# Mutating a minibinder against a Rhizobium STAS/SEC14 protein

The target is a STAS/SEC14 domain-containing protein from Rhizobium, and the sequence used may be just one domain of it. The binding site is a largely hydrophobic surface of helices and loops, with several charged side chains among them.

Target sequence: MFTLLTDLPSAVLGFEARGKFTAADYETVLMPAMDAAIKNGPVNLLFVLPEGFHGMELKALRDDLAFGLKHFHDFRKFAFVTDDEAMAALTRNFAFMIPAEMQVFAMAERDRAVSWLQA

Starting binder, 67 residues: DEEEEDDLFLRYLYIKMIVYALVNRGGEEVVEEILKILESIDDDEDPDEALDRIYEAIFEIMKKFLQ

Backbone model:
């Protein structure tokens, strides 16, 4: 489930993610917010994952890949805020393979993540 | 290791990393090939089996577009 965060600077688009990745969340929350933000230039994204994800709808996987490929160059920075060690390790390895800048922050470092996204 | 193999979301993130790396090297031609694979996936397909097919298709793209 994805929830749009509203306590962020206007330059930062943020989501909190829990539980299962669903196509409904992608289509009704994530994609509309990202489409709107892309119109103002490259996007700075904050993902806060207070708990791990378990399970994923196949439709959500297809949506995520298709959207990411369509907008491959429309993102500037990604910040993942999580205490999940598996997510942190995977994200750090991913950072060397994409054109966007990507960093992982602990849950206690959320304010630092928001600052980094604006730098 | 077995916990990592059972986590569908982590499997997906790993595949996403590979896809993005391929697009970074092969450009729009790779994007078109990946989108064709995505169109072939049925909504009712088992997610783990779909990821296996995507991984296999990615491997074929690697042979085609990388040296």
């Amino acid at each position: 489930m994805f929830t749009l965060l509203t306590d962020l600077p206007s330059a930062v688009l943020g989501f909190e993610a829990r539980g299962k990745f669903t196509a409904a969340d992608y289509e009704t929350v994530l994609m509309p917010a990202m489409d709107a933000a892309i119109k103002n230039g490259p996007v700075n994204l904050l993902f806060v994952l207070p708990e791990g994800f378990h399970g994923m709808e196949l439709k959500a996987l297809r949506d995520d890949l298709a959207f990411g490929l369509k907008h491959f160059h429309d993102f500037r920075k990604f910040a993942f805020v999580t205490d999940d060690e598996a997510m942190a390790a995977l994200t750090r390895n991913f950072a060397f393979m994409i054109p966007a800048e990507m960093q992982v922050f602990a849950m206690a470092e959320r304010d630092r993540a928001v600052s980094w996204l604006q730098a | 290791d077995e916990e990592e193999e059972d986590d569908l979301f982590l499997r997906y993130l790993y595949i996403k990393m590979i896809v993005y790396a391929l697009v970074n090297r092969g450009g729009e031609e790779v994007v078109e090939e990946i989108l064709k694979i995505l169109e072939s996936i049925d909504d009712d397909e088992d997610p783990d089996e779909a990821l296996d097919r995507i991984y296999e298709a990615i491997f074929e793209i690697m042979k085609k577009f990388l040296q």

Binder helix 1 runs along target F53, L65, F72, L90 and F94, with binder Y12 hydrogen-bonding to target D64 and binder K16 forming a salt bridge to it. Helix 2, the following loop and helix 3 cover the target's stretch from L58 to L69.

Every structure and outcome here is a computational prediction, and none has been measured. Each round mutates the working design, the best binder so far, and is compared with it.

## Round 1: L13K/Y20E/E45I

L13K/Y20E/E45I is predicted to be very harmful, leaving no reliable bound structure. Before mutation, binder L13 rests on target M87 and L90, and binder Y20 on target G68, F72 and I98. Putting charges against these nonpolar surfaces is a likely cause, though the mutations are not tested separately.

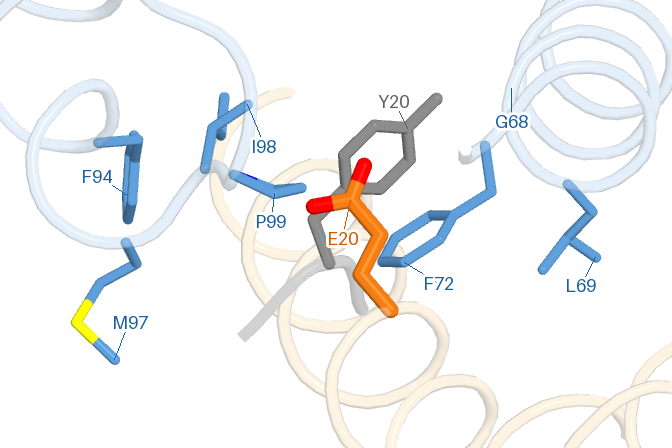
Y20E near target G68, F72 and I98, with the old side chain gray, the new one orange and target residues blue. Dashes in these pictures mark polar contacts in a single prediction; the text goes by what most predictions agree on, which may be fewer bonds.

## Round 2: V23I/L51Y

The prediction for V23I/L51Y is harmful. Binder position 23 trades target F72 for L69, while the tyrosine at 51 meets target L61 just as leucine does. The larger side chains may fit less well.

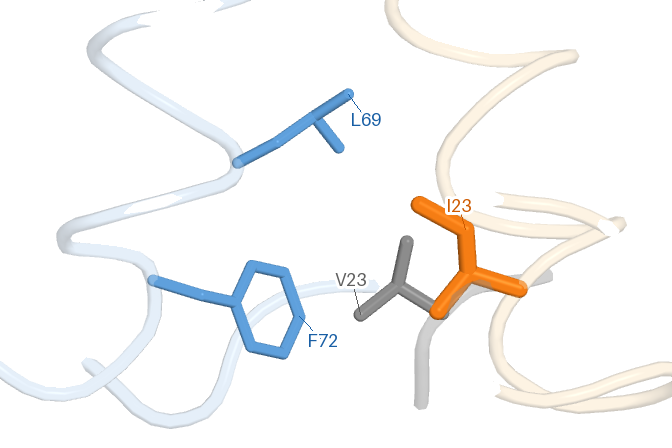
V23I beside target L69 and F72.

## Round 3: F9Q/L35V

F9Q/L35V is predicted to be harmless but no improvement, and is not kept. Binder Q9 gives up target F21, retains F53 and hydrogen-bonds to the backbone of H54. The shorter binder V35 lets go of target A66 and L69, and binder Y12 exchanges its bond to target D64 for one to the M56 backbone. Gains and losses may cancel.

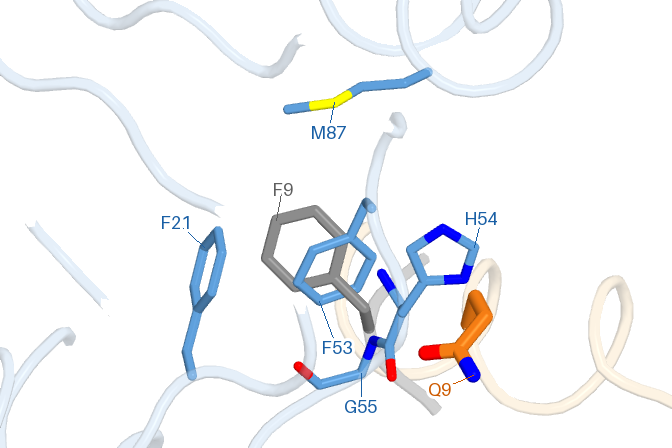
F9Q among target F21, F53, H54 and G55.

## Round 4: M17G/D43N/P47I

M17G/D43N/P47I is predicted to be helpful and becomes the working design. Binder P47 only grazes target L58, whereas isoleucine lies against both M56 and L58, a natural hydrophobic match. Binder N43 replaces a salt bridge to target R62 with a hydrogen bond.

Glycine at binder position 17 surrenders methionine's packing against target L90 and F94, but binder L10 now reaches target M87 and L90. Removing bulk may let helix 1 settle differently, although no single mutation can take the credit.

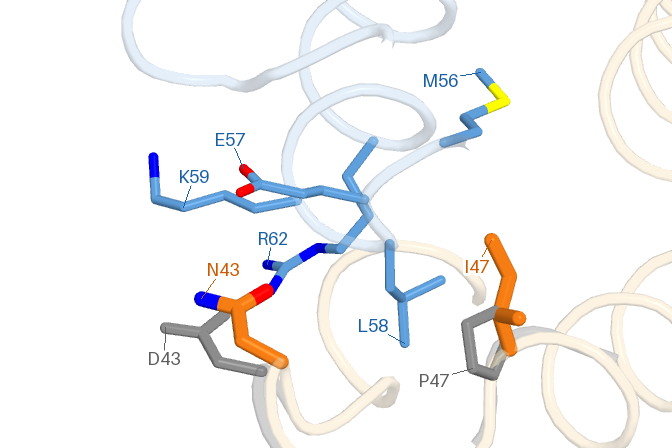
D43N and P47I near target M56, L58, K59 and R62.

## Round 5: I34E/L35A/L38R

With I34E/L35A/L38R, the predicted effect is severely harmful, and no dependable complex emerges. The original helix 2 side chains together cover target L65, A66 and L69. Shrinking one and charging the others probably dismantles this hydrophobic face.

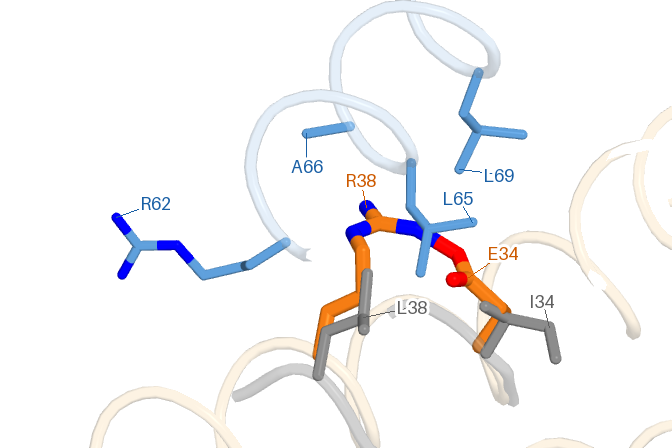
L38R and I34E near target R62, L65, A66 and L69.

## Round 6: I18K

I18K is predicted to be helpful and is carried forward. Neither side chain touches the target consistently in this round, so the contacts do not explain the gain. Lysine may simply suit an exposed position better.

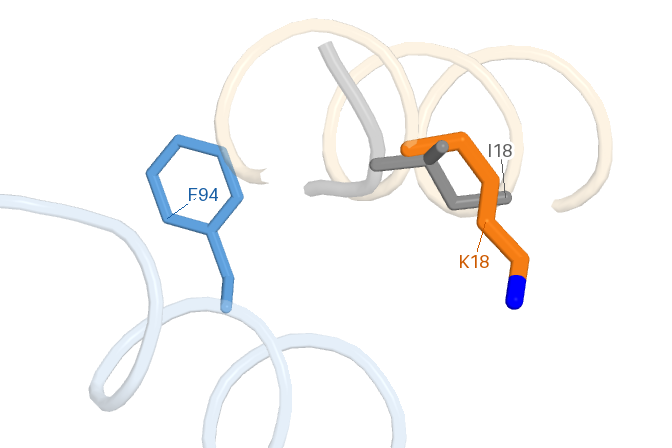
I18K with target F94.

## Round 7: V19M/Y20I

V19M/Y20I is predicted to be helpful and joins the working design. Binder position 19 keeps target L65 but loses L69. Binder I20 retains target F72 and I98, shedding tyrosine's wider contacts and its hydrogen bond to the backbone of target G68.

Further along helix 1, binder L8 gains target F53 and binder F9 gains target L90, while binder D6 comes near the like-charged target D84. The helix may sit better overall despite the local losses.

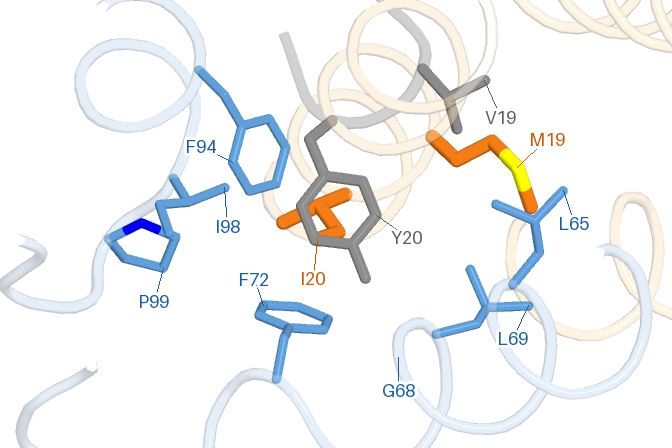
Y20I and V19M near target L65, L69, F72 and I98.

## Round 8: D6H/E45L

D6H/E45L is predicted to be strongly harmful. Binder H6 replaces the like-charge pairing with a hydrogen bond to target D84, and position 45 still only brushes target L58. However, binder E5 loses its bond to target H54, and binder L8 and F9 lose target F53 and L90, respectively. An attractive local contact may come at the expense of the helix's placement.

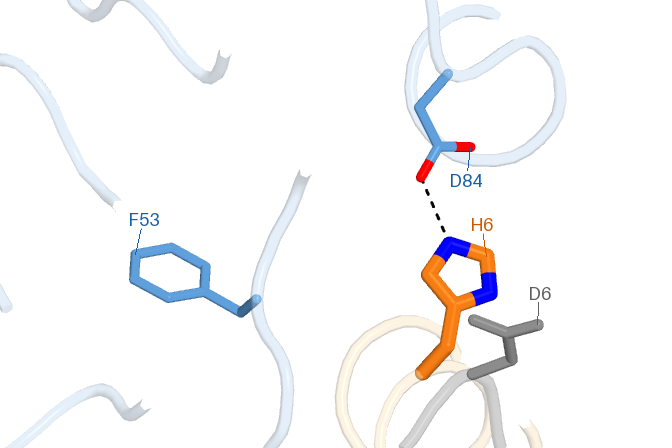
D6H near target F53 and D84, with the old binder laid onto the new pose.

## Round 9: L8D/F9L/N43D

A very harmful effect is predicted for L8D/F9L/N43D. Binder D8 abandons target F53 and G55, and the smaller binder L9 no longer reaches target M87. Binder D43 restores the salt bridge to target R62, which apparently cannot offset the lost hydrophobic packing.

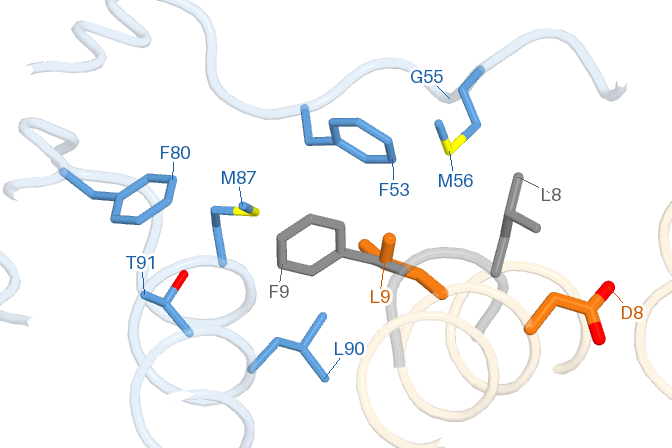
F9L and L8D near target F53, G55, M87 and L90.

## Round 10: L13I/G17A/I47V

L13I/G17A/I47V is predicted to be harmful. Binder I13 keeps target F94 but loses L90, and binder A17 presses against target M97. Shortening binder I47 to valine forfeits target M56 and L61, leaving L58. Thinner hydrophobic coverage is a plausible contributor.

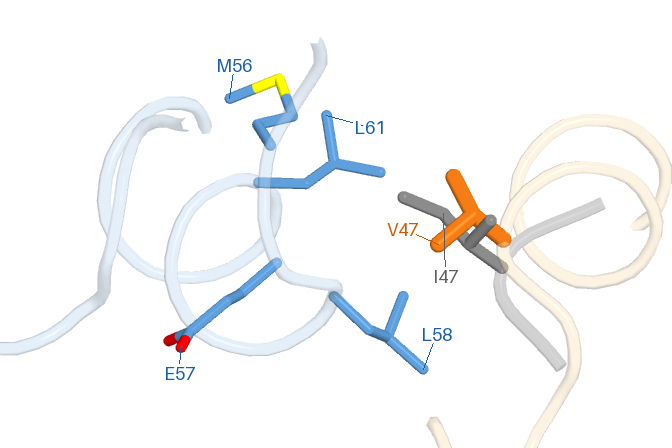
I47V beside target M56, L58 and L61.

## Round 11: E5N/I15L

For E5N/I15L, the prediction is harmful. Binder N5 touches target F53 and H54 but lacks glutamate's hydrogen bond to H54, while binder L15 sits more firmly on target L65. Binder I41 and N43 both lose hydrogen bonds to target R62, so the polar losses may outweigh the added packing.

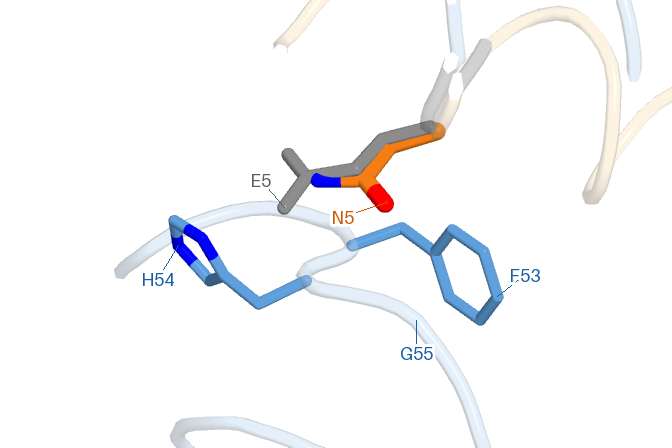
E5N beside target F53, H54 and G55.

## Round 12: L10M/I47V

L10M/I47V is predicted to be severely harmful. Binder M10 keeps target L90 and adds A86, but binder V47 again misses target M56 and L61. Binder E5, L8 and F9 suffer the same losses as in round 8, suggesting that the start of helix 1 is easily unsettled.

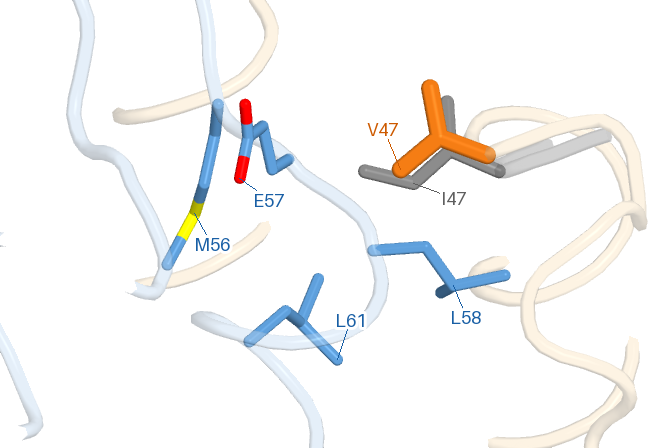
I47V with target M56, E57, L58 and L61.

## Round 13: G17A

G17A alone is predicted to be very harmful. The added methyl group meets target F94, which glycine only skims. Binder Y14 also gains that ring, but binder K16 loses it and binder V31 loses target L69. Glycine may allow a close approach that suits the working design. The same mutation costs less in round 10, so its effect seems to depend on the other residues present.

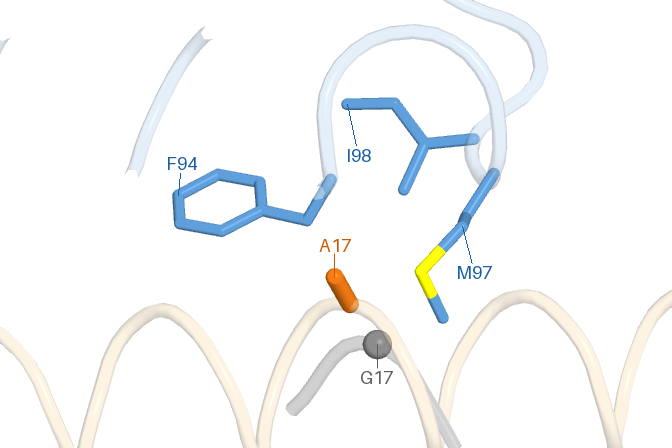
G17A near target F94, M97 and I98.

## Round 14: L38I

Even the conservative L38I is predicted to be strongly harmful. Binder I38 retains target L65 and A66, and its backbone hydrogen-bonds to target R62. Yet the distant binder E5, L8 and F9 again lose contacts. Isoleucine branches closer to the backbone than leucine and may shift the whole binder, though the local contacts show no defect.

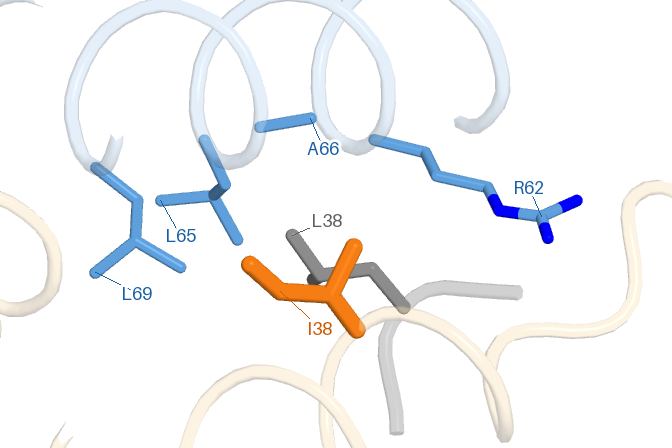
L38I among target R62, L65, A66 and L69.

## Round 15: E45R/A50G

E45R/A50G is predicted to be harmful. Binder position 45 stays at the fringe of target L58, while binder G50 largely loses alanine's contact with that leucine. Glycine may also destabilize helix 3.

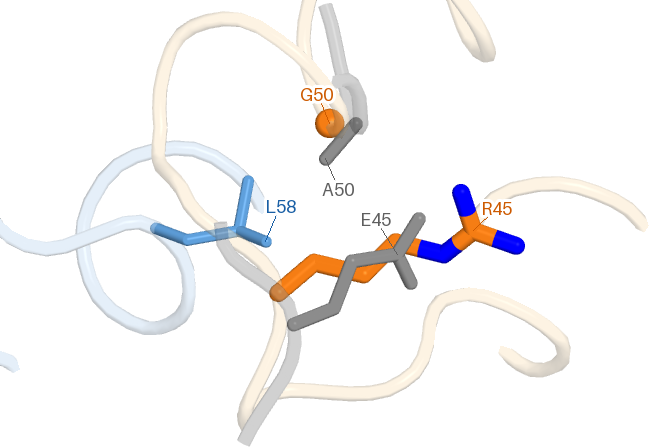
A50G and E45R near target L58.

## Round 16: L38M/L51Y

The predicted result of L38M/L51Y is very harmful. Binder M38 keeps target L65 but exchanges A66 for R62, and binder Y51 remains on target L61. Elsewhere, binder L8 loses target F53 and binder Y12 loses target L65. Both positions may prefer leucine's shape, but this pair cannot apportion the damage.

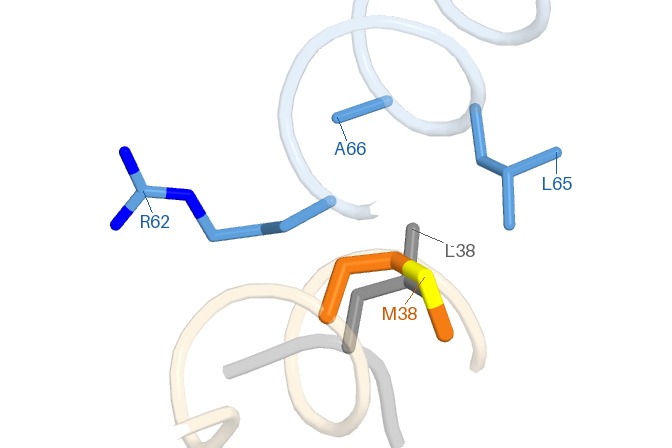
L38M beside target R62, L65 and A66.

## The final design

The best design overall comes from round 7 and carries M17G/I18K/V19M/Y20I/D43N/P47I. It is predicted to be far better than the start, with a confidently modelled interface.

Final sequence: DEEEEDDLFLRYLYIKGKMIALVNRGGEEVVEEILKILESIDNDEDIDEALDRIYEAIFEIMKKFLQ

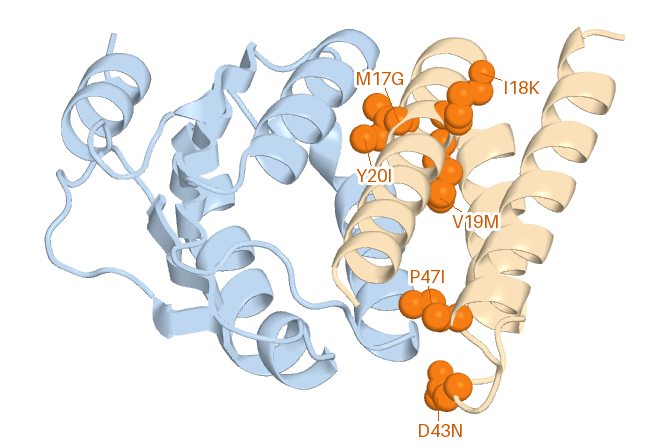
The final complex, with the target pale blue, the binder pale orange and side chains that differ from the start as orange spheres.

## What this target wants

The predictions favor a hydrophobic face along helix 1: binder L8 and F9 against target F53, binder F9, L10 and L13 around target L90, and binder M19 and I20 against target L65 and F72, respectively. Position 17 does best as glycine, and position 18 prefers lysine to isoleucine.

Nonpolar side chains are also favored at binder positions 34 and 35, over target L69, with leucine specifically at 38. On helix 3, binder I47, A50 and L51 cover the patch formed by target M56, L58 and L61. Polar partners complete the interface: binder E5 for target H54, binder Y12 and K16 for target D64, and binder N43 for target R62.

The predictions argue against charges on the hydrophobic faces, alanine at 17 and isoleucine at 38. Valine at 47 and tyrosine at 51 also fare poorly, though only tested alongside other mutations. A new hydrogen bond or salt bridge is not expected to help if established packing is lost with it.